# Mutating a minibinder against interleukin 32

The target was interleukin 32 from Pteropodinae, possibly a single domain of the protein.

Target sequence: MKPKEVEGLRACMHETVDEYCNQLNNASEDQQIESAQLRAKDRFEDVMLDTVRALYNDQNEESTPLLLEDQQELRRRFRRHTLEMEGPGDQQPGESLYDRVLRFFQRLLQHLQKVWQDVLTWVEEKTARLSSAVKTVWDAVKSFFSSMFSSMHQVFLSPLQV

Starting minibinder: DNPNMARLEMIILIRVILLMPEDSSPEKVKRVYEKMVKRARKEIKERGVDPYSQEEMQKFVAEFLEKFEDYLEEVEEEVEAEN

This is the structural model for those sequences.
Amino acid sequence: MKPKEVEGLRACMHETVDEYCNQLNNASEDQQIESAQLRAKDRFEDVMLDTVRALYNDQNEESTPLLLEDQQELRRRFRRHTLEMEGPGDQQPGESLYDRVLRFFQRLLQHLQKVWQDVLTWVEEKTARLSSAVKTVWDAVKSFFSSMFSSMHQVFLSPLQV
Amino acid sequence: DNPNMARLEMIILIRVILLMPEDSSPEKVKRVYEKMVKRARKEIKERGVDPYSQEEMQKFVAEFLEKFEDYLEEVEEEVEAEN
Repeated sequence: MKPKEVEGLRACMHETVDEYCNQLNNASEDQQIESAQLRAKDRFEDVMLDTVRALYNDQNEESTPLLLEDQQELRRRFRRHTLEMEGPGDQQPGESLYDRVLRFFQRLLQHLQKVWQDVLTWVEEKTARLSSAVKTVWDAVKSFFSSMFSSMHQVFLSPLQV
Repeated sequence: DNPNMARLEMIILIRVILLMPEDSSPEKVKRVYEKMVKRARKEIKERGVDPYSQEEMQKFVAEFLEKFEDYLEEVEEEVEAEN
């Protein structure tokens, strides 16, 4: 059975991608698309951090909450990586919008993996409780993107290529 | 090609992927996506939306997305009936 916090994380990831779609529709220029990408990155980092905290607190109804110093370090590690944005010369000639969006989600996952590895390195030295929360969140994030990539790949092996 | 149509089709793809049950076969997801795109193209034509007007297409997409879940439910039933 998946914790309720993980179900909430999945809902927040869905909402983040939906918001990205709305922003993609409203965008007239590449700068607006870049802003949407950065906003999605920030929201993924925020919901991952919030879910780690929720899982940690849920497992310790009667125990001491996470120390303030550790909360600050956790937040710092979730936030200290930047998503590399593509410059005008990074796009491939003849590249479709599908290719660009797929590449964004791949870059986002790679970015979140870097964030996760940084956080995991630190939390493994703290407590099993915190490490378990971080691993649980990462499993959910990987599952979300894996499912999405699998479906996108299958659709684009098909006749809608133009 | 037409960047407004490409944007619409990509948004439809993402929304279908997110809203379909996780255990849906890739073939079913693809079929639903194809029907949703066809529905959007039909409405563009019937409503006289200029697909080369960014403003008109942005408005159309916003309205289409407001009804998306209802359309998706109808399309899912159509796909099930084909099997």

All structures and all changes in binding described here were computed, and none was measured.

## Helix 1 and the loop that follows it

The first mutant, Leu18Tyr + Glu22Ala, was compared with the starting binder, which served as the incumbent, or best design so far. Leu18, in helix 1, lay against the target's His14, Val17 and Phe144, while the loop residue Glu22 formed a salt bridge with the target's Arg10. The result was a large predicted loss, and the mutant could not be placed reliably on the target. A bulky phenol may have crowded the leucine's site, and alanine cannot form a salt bridge, but the two effects could not be separated.

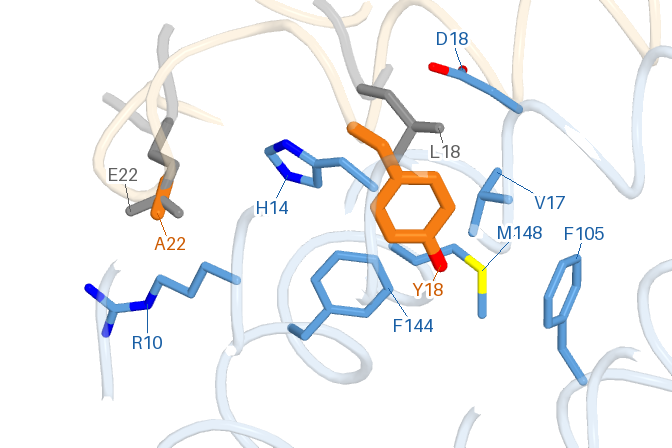
Leu18Tyr + Glu22Ala near the target's Arg10, His14, Val17 and Phe144, with old side chains in gray, new ones in orange and target residues in blue. Only one of the repeated predictions is pictured each time, with dashes for its possible hydrogen bonds; the text counts only contacts that most of the models share.

Glu22Pro + Gln58Asp replaced the same loop glutamate along with a helix 3 glutamine, which hydrogen-bonded to the target's Asn25 through both backbone and side chain. Predicted affinity was far lower, with no dependable binding arrangement. Proline restricts a loop's shape, and aspartate lacks glutamine's reach and its hydrogen-bond donor, so either could have been responsible.

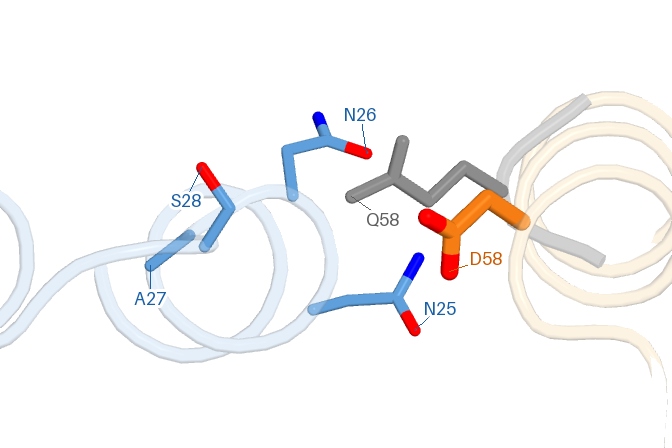
Gln58Asp beside the target's Asn25, Asn26, Ala27 and Ser28.

In Arg7Phe + Ala62Pro, the helix 1 arginine had touched the target's Leu97 and donated a hydrogen bond to the backbone of its Asn25. Ala62, in helix 3, had only grazed that asparagine. The pair was predicted to impair binding severely, and the modelled complex was uncertain. Phenylalanine cannot supply the arginine's hydrogen bond, and proline probably disturbed helix 3.

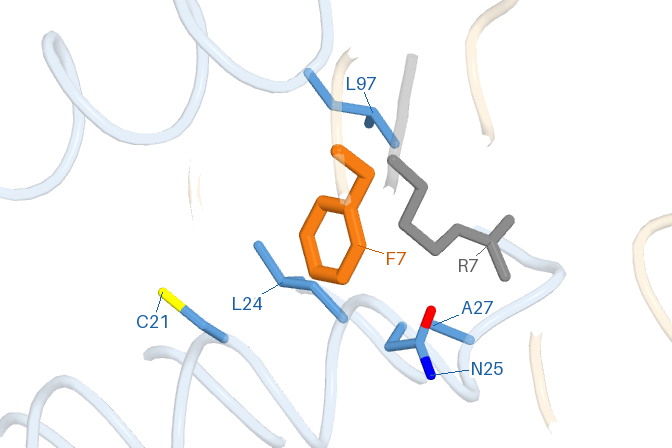
Arg7Phe among the target's Cys21, Leu24, Asn25, Ala27 and Leu97.

Glu22Tyr changed only the binder's partner for target Arg10. It gave a predicted loss. The tyrosine found no lasting contact, and the binder's Ile14 lost touch with the target's Phe105. An acid seemed useful in this loop, which may partly explain the earlier results with alanine and proline.

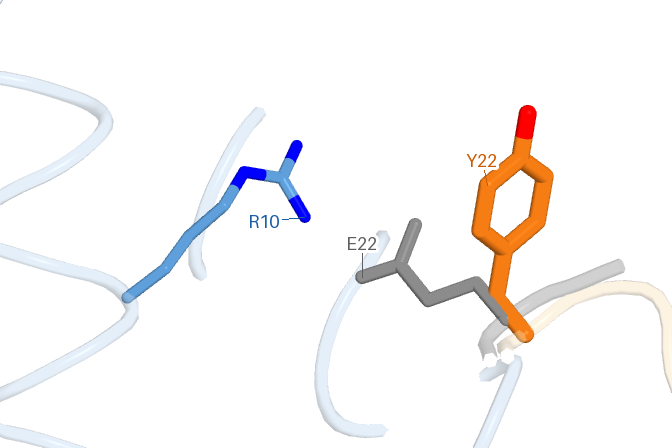
Glu22Tyr and the target's Arg10.

## Around the target's Asn25 to Ser28

Gln54Phe altered a helix 3 residue that hydrogen-bonded to the target's Ser28. The mutation was predicted to improve binding, and the mutant became the incumbent. The ring rested across the target's Asn26, Ala27 and Ser28, where a helix gives way to a loop. The binder's Gln58 gave up its bond to the backbone of target Asn25, but settled against that residue and bonded to Asn26. Broad contact from a flat ring was probably worth more than an exposed hydrogen bond, for which water competes.

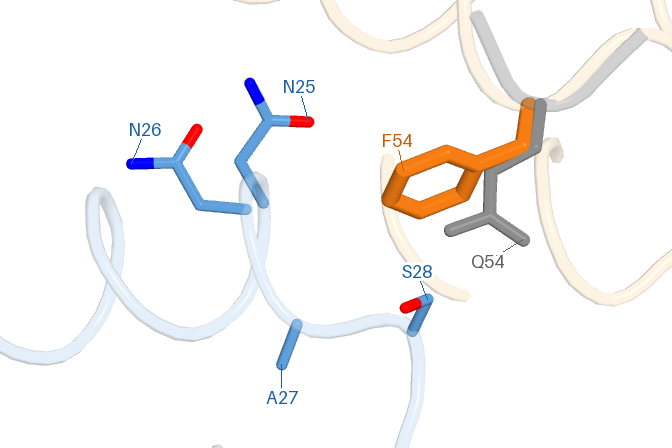
Gln54Phe beside the target's Asn25, Asn26, Ala27 and Ser28.

Arg7Ile was made next, at a point when the binder's arginine lay along the target's Asn25. A large predicted loss followed, and no trustworthy complex emerged. This single mutation showed that position 7 mattered in its own right. Together with the Arg7Phe mutant, it suggested a need for a long, flexible side chain with a polar tip.

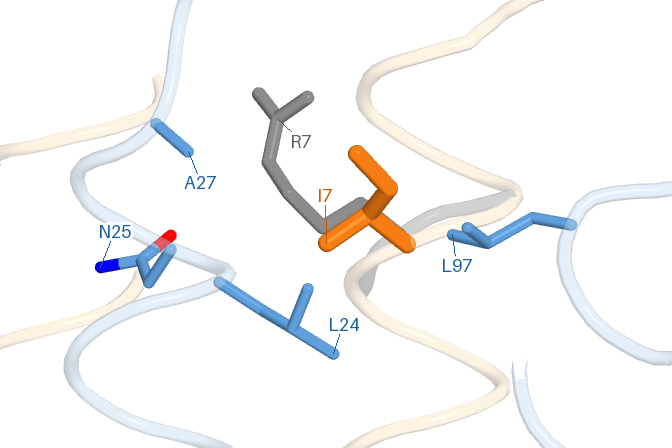
Arg7Ile, laid onto the earlier design's pose, near the target's Leu24, Asn25, Ala27 and Leu97.

Leu18Gln + Phe54Ser put polar residues at two separate sites. Binder Leu18 had contacted the target's His14, Val17 and Phe144, and Phe54 had covered its Asn26 to Ser28. Predicted affinity fell sharply. Gln18 stayed beside His14 and Val17 and bonded to the histidine's backbone, but no longer touched Phe144, while Ser54 made no persistent contact. The binder's Arg7 and Gln58 picked up hydrogen bonds to the target backbone, although Gln58 lost its bond to Asn26. These polar contacts apparently could not replace the nonpolar ones, though the share of each mutation was unknown.

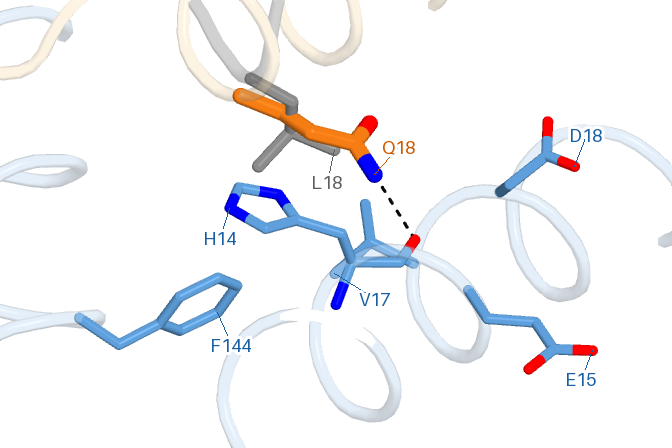
Leu18Gln among the target's His14, Glu15, Val17, Asp18 and Phe144.

Phe54Tyr added only a hydroxyl to the ring that covered the target's Asn26, Ala27 and Ser28. It was predicted to impair binding. The tyrosine hydrogen-bonded to the backbone of Ala27, but its close packing was confined to Ser28. Satisfying the hydroxyl may have drawn the ring away from the wider surface, so an extra hydrogen bond need not mean an advantage.

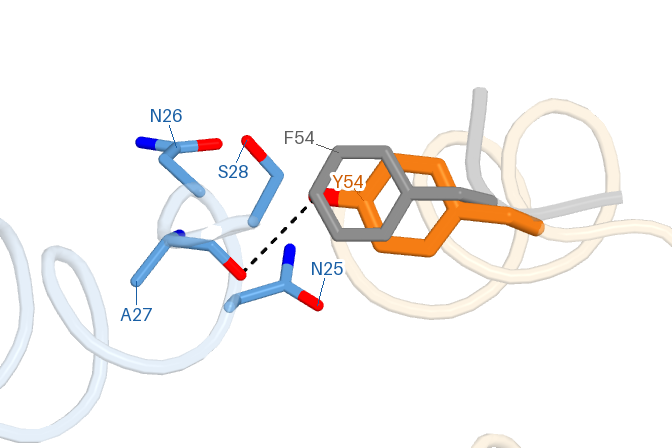
Phe54Tyr next to the target's Asn25, Asn26, Ala27 and Ser28.

## Helix 2 and contacts on the neighboring helices

Arg15Lys + Pro26Glu involved a helix 1 arginine that leaned on the target's Asp18 and formed a salt bridge with it, and a helix 2 proline that touched the target's Gln154. Predicted affinity was essentially unchanged, so the incumbent stayed. Lys15 kept the salt bridge, while Glu26 kept the Gln154 contact and added a hydrogen bond to the target's Ser150. Each replacement seemed to preserve the main role of its position, although opposing effects could have cancelled.

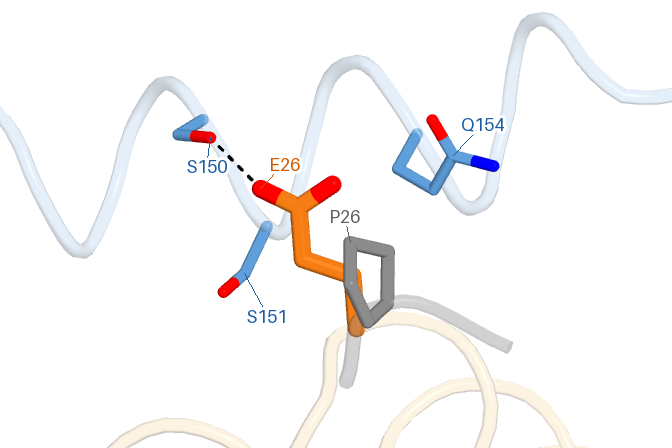
Pro26Glu near the target's Ser150, Ser151 and Gln154.

Ile17Ala + Glu34Ile shortened a helix 1 residue that met the target's Met148, Ser151 and Met152, and replaced a helix 2 glutamate with no regular target contact. The pair brought a predicted gain, and both mutations passed into the new incumbent. Ala17 touched only Met152, and Ile34 remained clear of the target. Elsewhere, the binder's Leu18 reached target Met148, and its Lys30 met target Leu160 and bonded to the backbone of Ser158, while its Arg15 lost some contact with Asp18. The smaller residue may have let the surfaces settle differently, or Ile34 may have adjusted the binder's own fold. Neither mutation was tested alone.

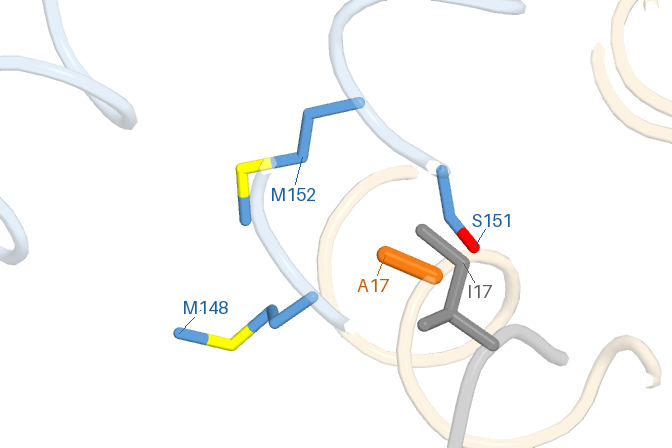
Ile17Ala facing the target's Met148, Ser151 and Met152.

Phe54Asn exchanged the helix 3 ring over the target's Asn26 to Ser28 for a short amide. Predicted affinity was lower. Asn54 did not hold on to the target, and the binder's Gln58 returned to its bond with the Asn25 backbone, giving up its packing there and its bond to Asn26. A similar switch had accompanied Ser54, suggesting that the phenylalanine both covered the target loop and helped to position Gln58.

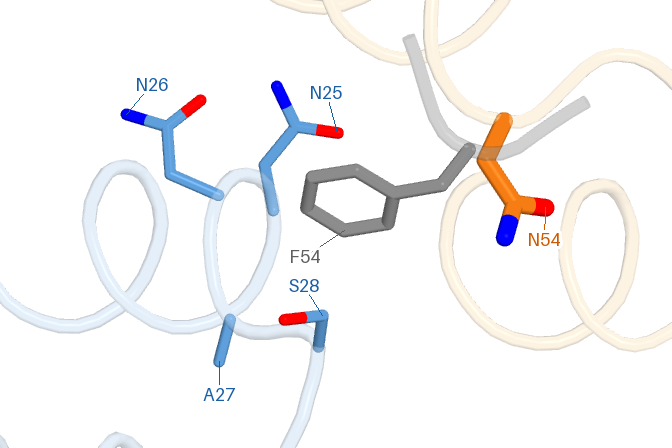
Phe54Asn near the target's Asn25, Asn26, Ala27 and Ser28.

Met10Ile changed a helix 1 residue that sat against the target's Leu24, Leu97 and Val101. A predicted gain made this mutant the incumbent. Ile10 kept Leu97 and Val101 and traded Leu24 for Tyr98, and the binder's Arg15 again lay against target Asp18. Isoleucine is more compact and less flexible than methionine, and it may have fitted this hydrophobic patch with less freedom to lose on binding.

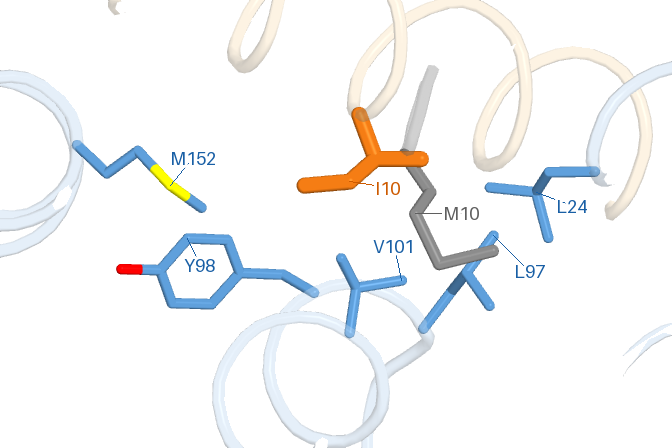
Met10Ile among the target's Leu24, Leu97, Tyr98, Val101 and Met152.

Val29Ile lengthened a helix 2 side chain that merely brushed the target's Ser151 and Val155. The predicted effect was neutral, and valine was retained. Ile29 also came near the target's Gln154, but all its contacts remained faint. The added carbon probably buried too little surface to matter.

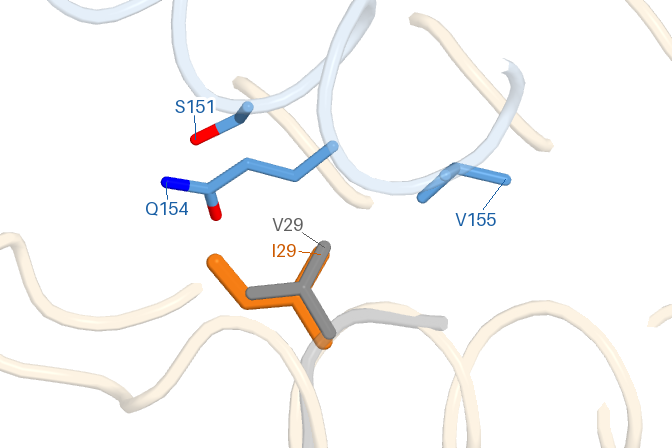
Val29Ile near the target's Ser151, Gln154 and Val155.

## The binding face of helix 1

Ile11Glu placed an acid where the binder's isoleucine had nestled against the target's Cys21 and Asn25. It was predicted to impair binding greatly, leaving the binder's placement in doubt. A carboxylate here would probably have had to shed its water without finding a positive partner, and the target's nearby Asp18 may have repelled it.

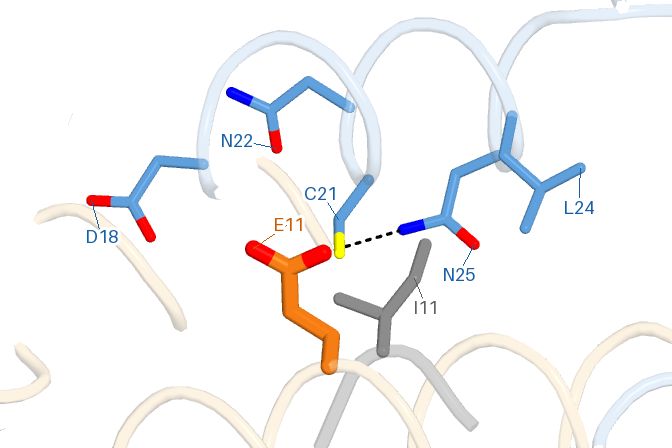
Ile11Glu beside the target's Asp18, Cys21, Asn22, Leu24 and Asn25.

Leu13Pro replaced a mid-helix residue in contact with the target's Tyr98, Met152 and Val155. The predicted loss was large. Pro13 touched only the target's Phe156, which the binder's Tyr33 now also reached. Binder Arg7 left the target's Leu24 and Asn25, and binder Ile14 left Phe105. Proline lacks the amide hydrogen that a helix needs, and the spread of the damage suggested a distorted helix as well as a missing hydrophobic side chain.

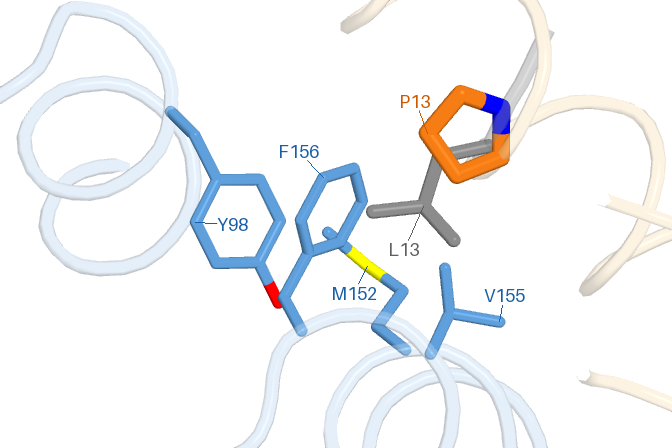
Leu13Pro near the target's Tyr98, Met152, Val155 and Phe156.

Arg15Asp + Arg39Tyr reversed the charge of the binder residue paired with target Asp18, and changed a helix 2 arginine that had no sustained contact. Predicted affinity was much lower, and the binder adopted a different pose. In it, Asp15 formed a salt bridge with the target's Arg10 and a hydrogen bond with its His14, while Tyr39 did not engage the target. Repulsion from Asp18 was the likely cause, in keeping with the earlier tolerance of lysine, but an effect of Tyr39 could not be excluded.

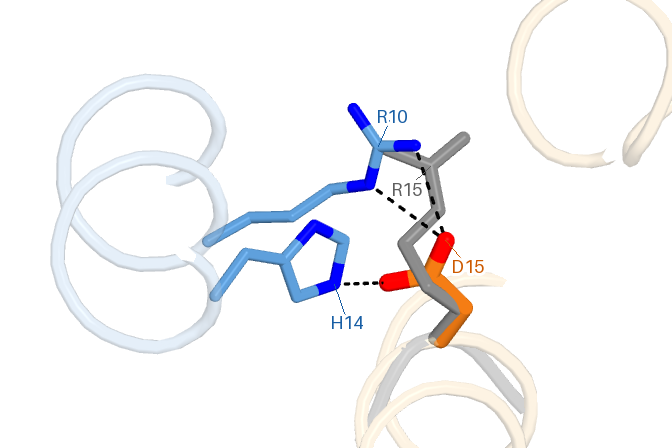
Arg15Asp with the target's Arg10 and His14, with the old binder laid onto the new pose.

In Ile10Lys + Gln58Val, the isoleucine had occupied the patch formed by the target's Leu97, Tyr98 and Val101, and the helix 3 glutamine had contacted and hydrogen-bonded to its Asn25 and Asn26. The outcome was a predicted loss. Lys10 made no stable contact, and Val58 kept the backbone bond and packing at Asn25 but lost Asn26. Other contacts shifted in both directions: the binder's Arg7 bonded to the Asn25 backbone, for example, while its Leu18 left Met148. A charged tip probably suited the hydrophobic patch poorly, and valine has no amide to offer, so both mutations may have contributed.

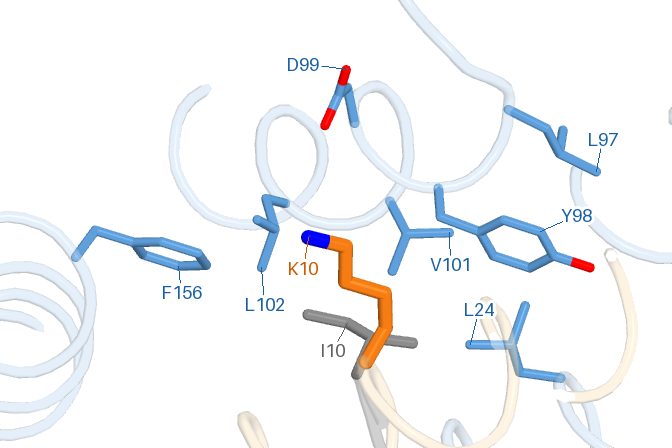
Ile10Lys near the target's Leu24, Leu97, Tyr98, Val101 and Leu102.

## The resulting binder

The best design overall carried Met10Ile + Ile17Ala + Glu34Ile + Gln54Phe. Its predicted affinity was far higher than that of the starting binder, and its interface was modelled with confidence.

Final sequence: DNPNMARLEIIILIRVALLMPEDSSPEKVKRVYIKMVKRARKEIKERGVDPYSFEEMQKFVAEFLEKFEDYLEEVEEEVEAEN

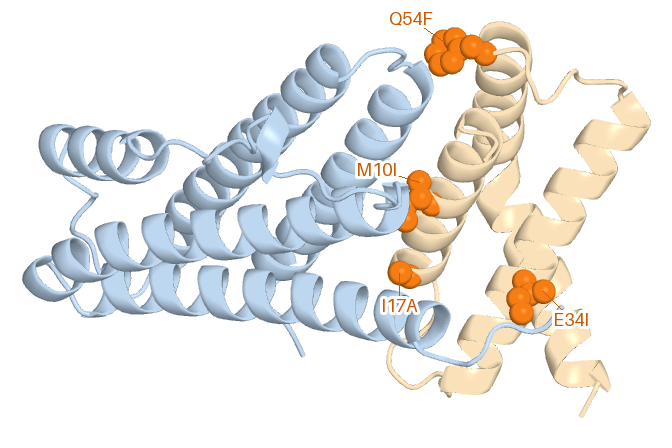
The whole final complex, with the target in pale blue, the binder in pale orange and the side chains that differ from the start as orange spheres.

## What the target asks of a binder

The predictions favored an unbroken helix 1 with a hydrophobic face. On that face, binder Ile10 met the target's Leu97, Tyr98 and Val101, Ile11 met Cys21 and Asn25, and Leu13 met Tyr98, Met152 and Val155. Binder Ile14, never mutated, reached Cys21 and Phe105, and Leu18 met His14, Val17, Phe144 and Met148. Alanine at binder position 17 was favored in combination with Ile34.

Around this core, the predictions favored arginine at binder position 7 and a positive residue at 15, opposite target Asp18. Glutamate was preferred at 22, although its salt bridge was not evident in the final model. On helix 3, phenylalanine was the best residue tried at 54, with Gln58 beside the target's Asn25 and Asn26. Helix 2 supplied contacts through Pro26, Lys30 and Tyr33, and appeared tolerant at positions 26 and 29.

The predictions argued against charged or polar residues on the hydrophobic face, proline in the middle of a helix, an acid facing target Asp18, and trading broad nonpolar contact for an isolated hydrogen bond.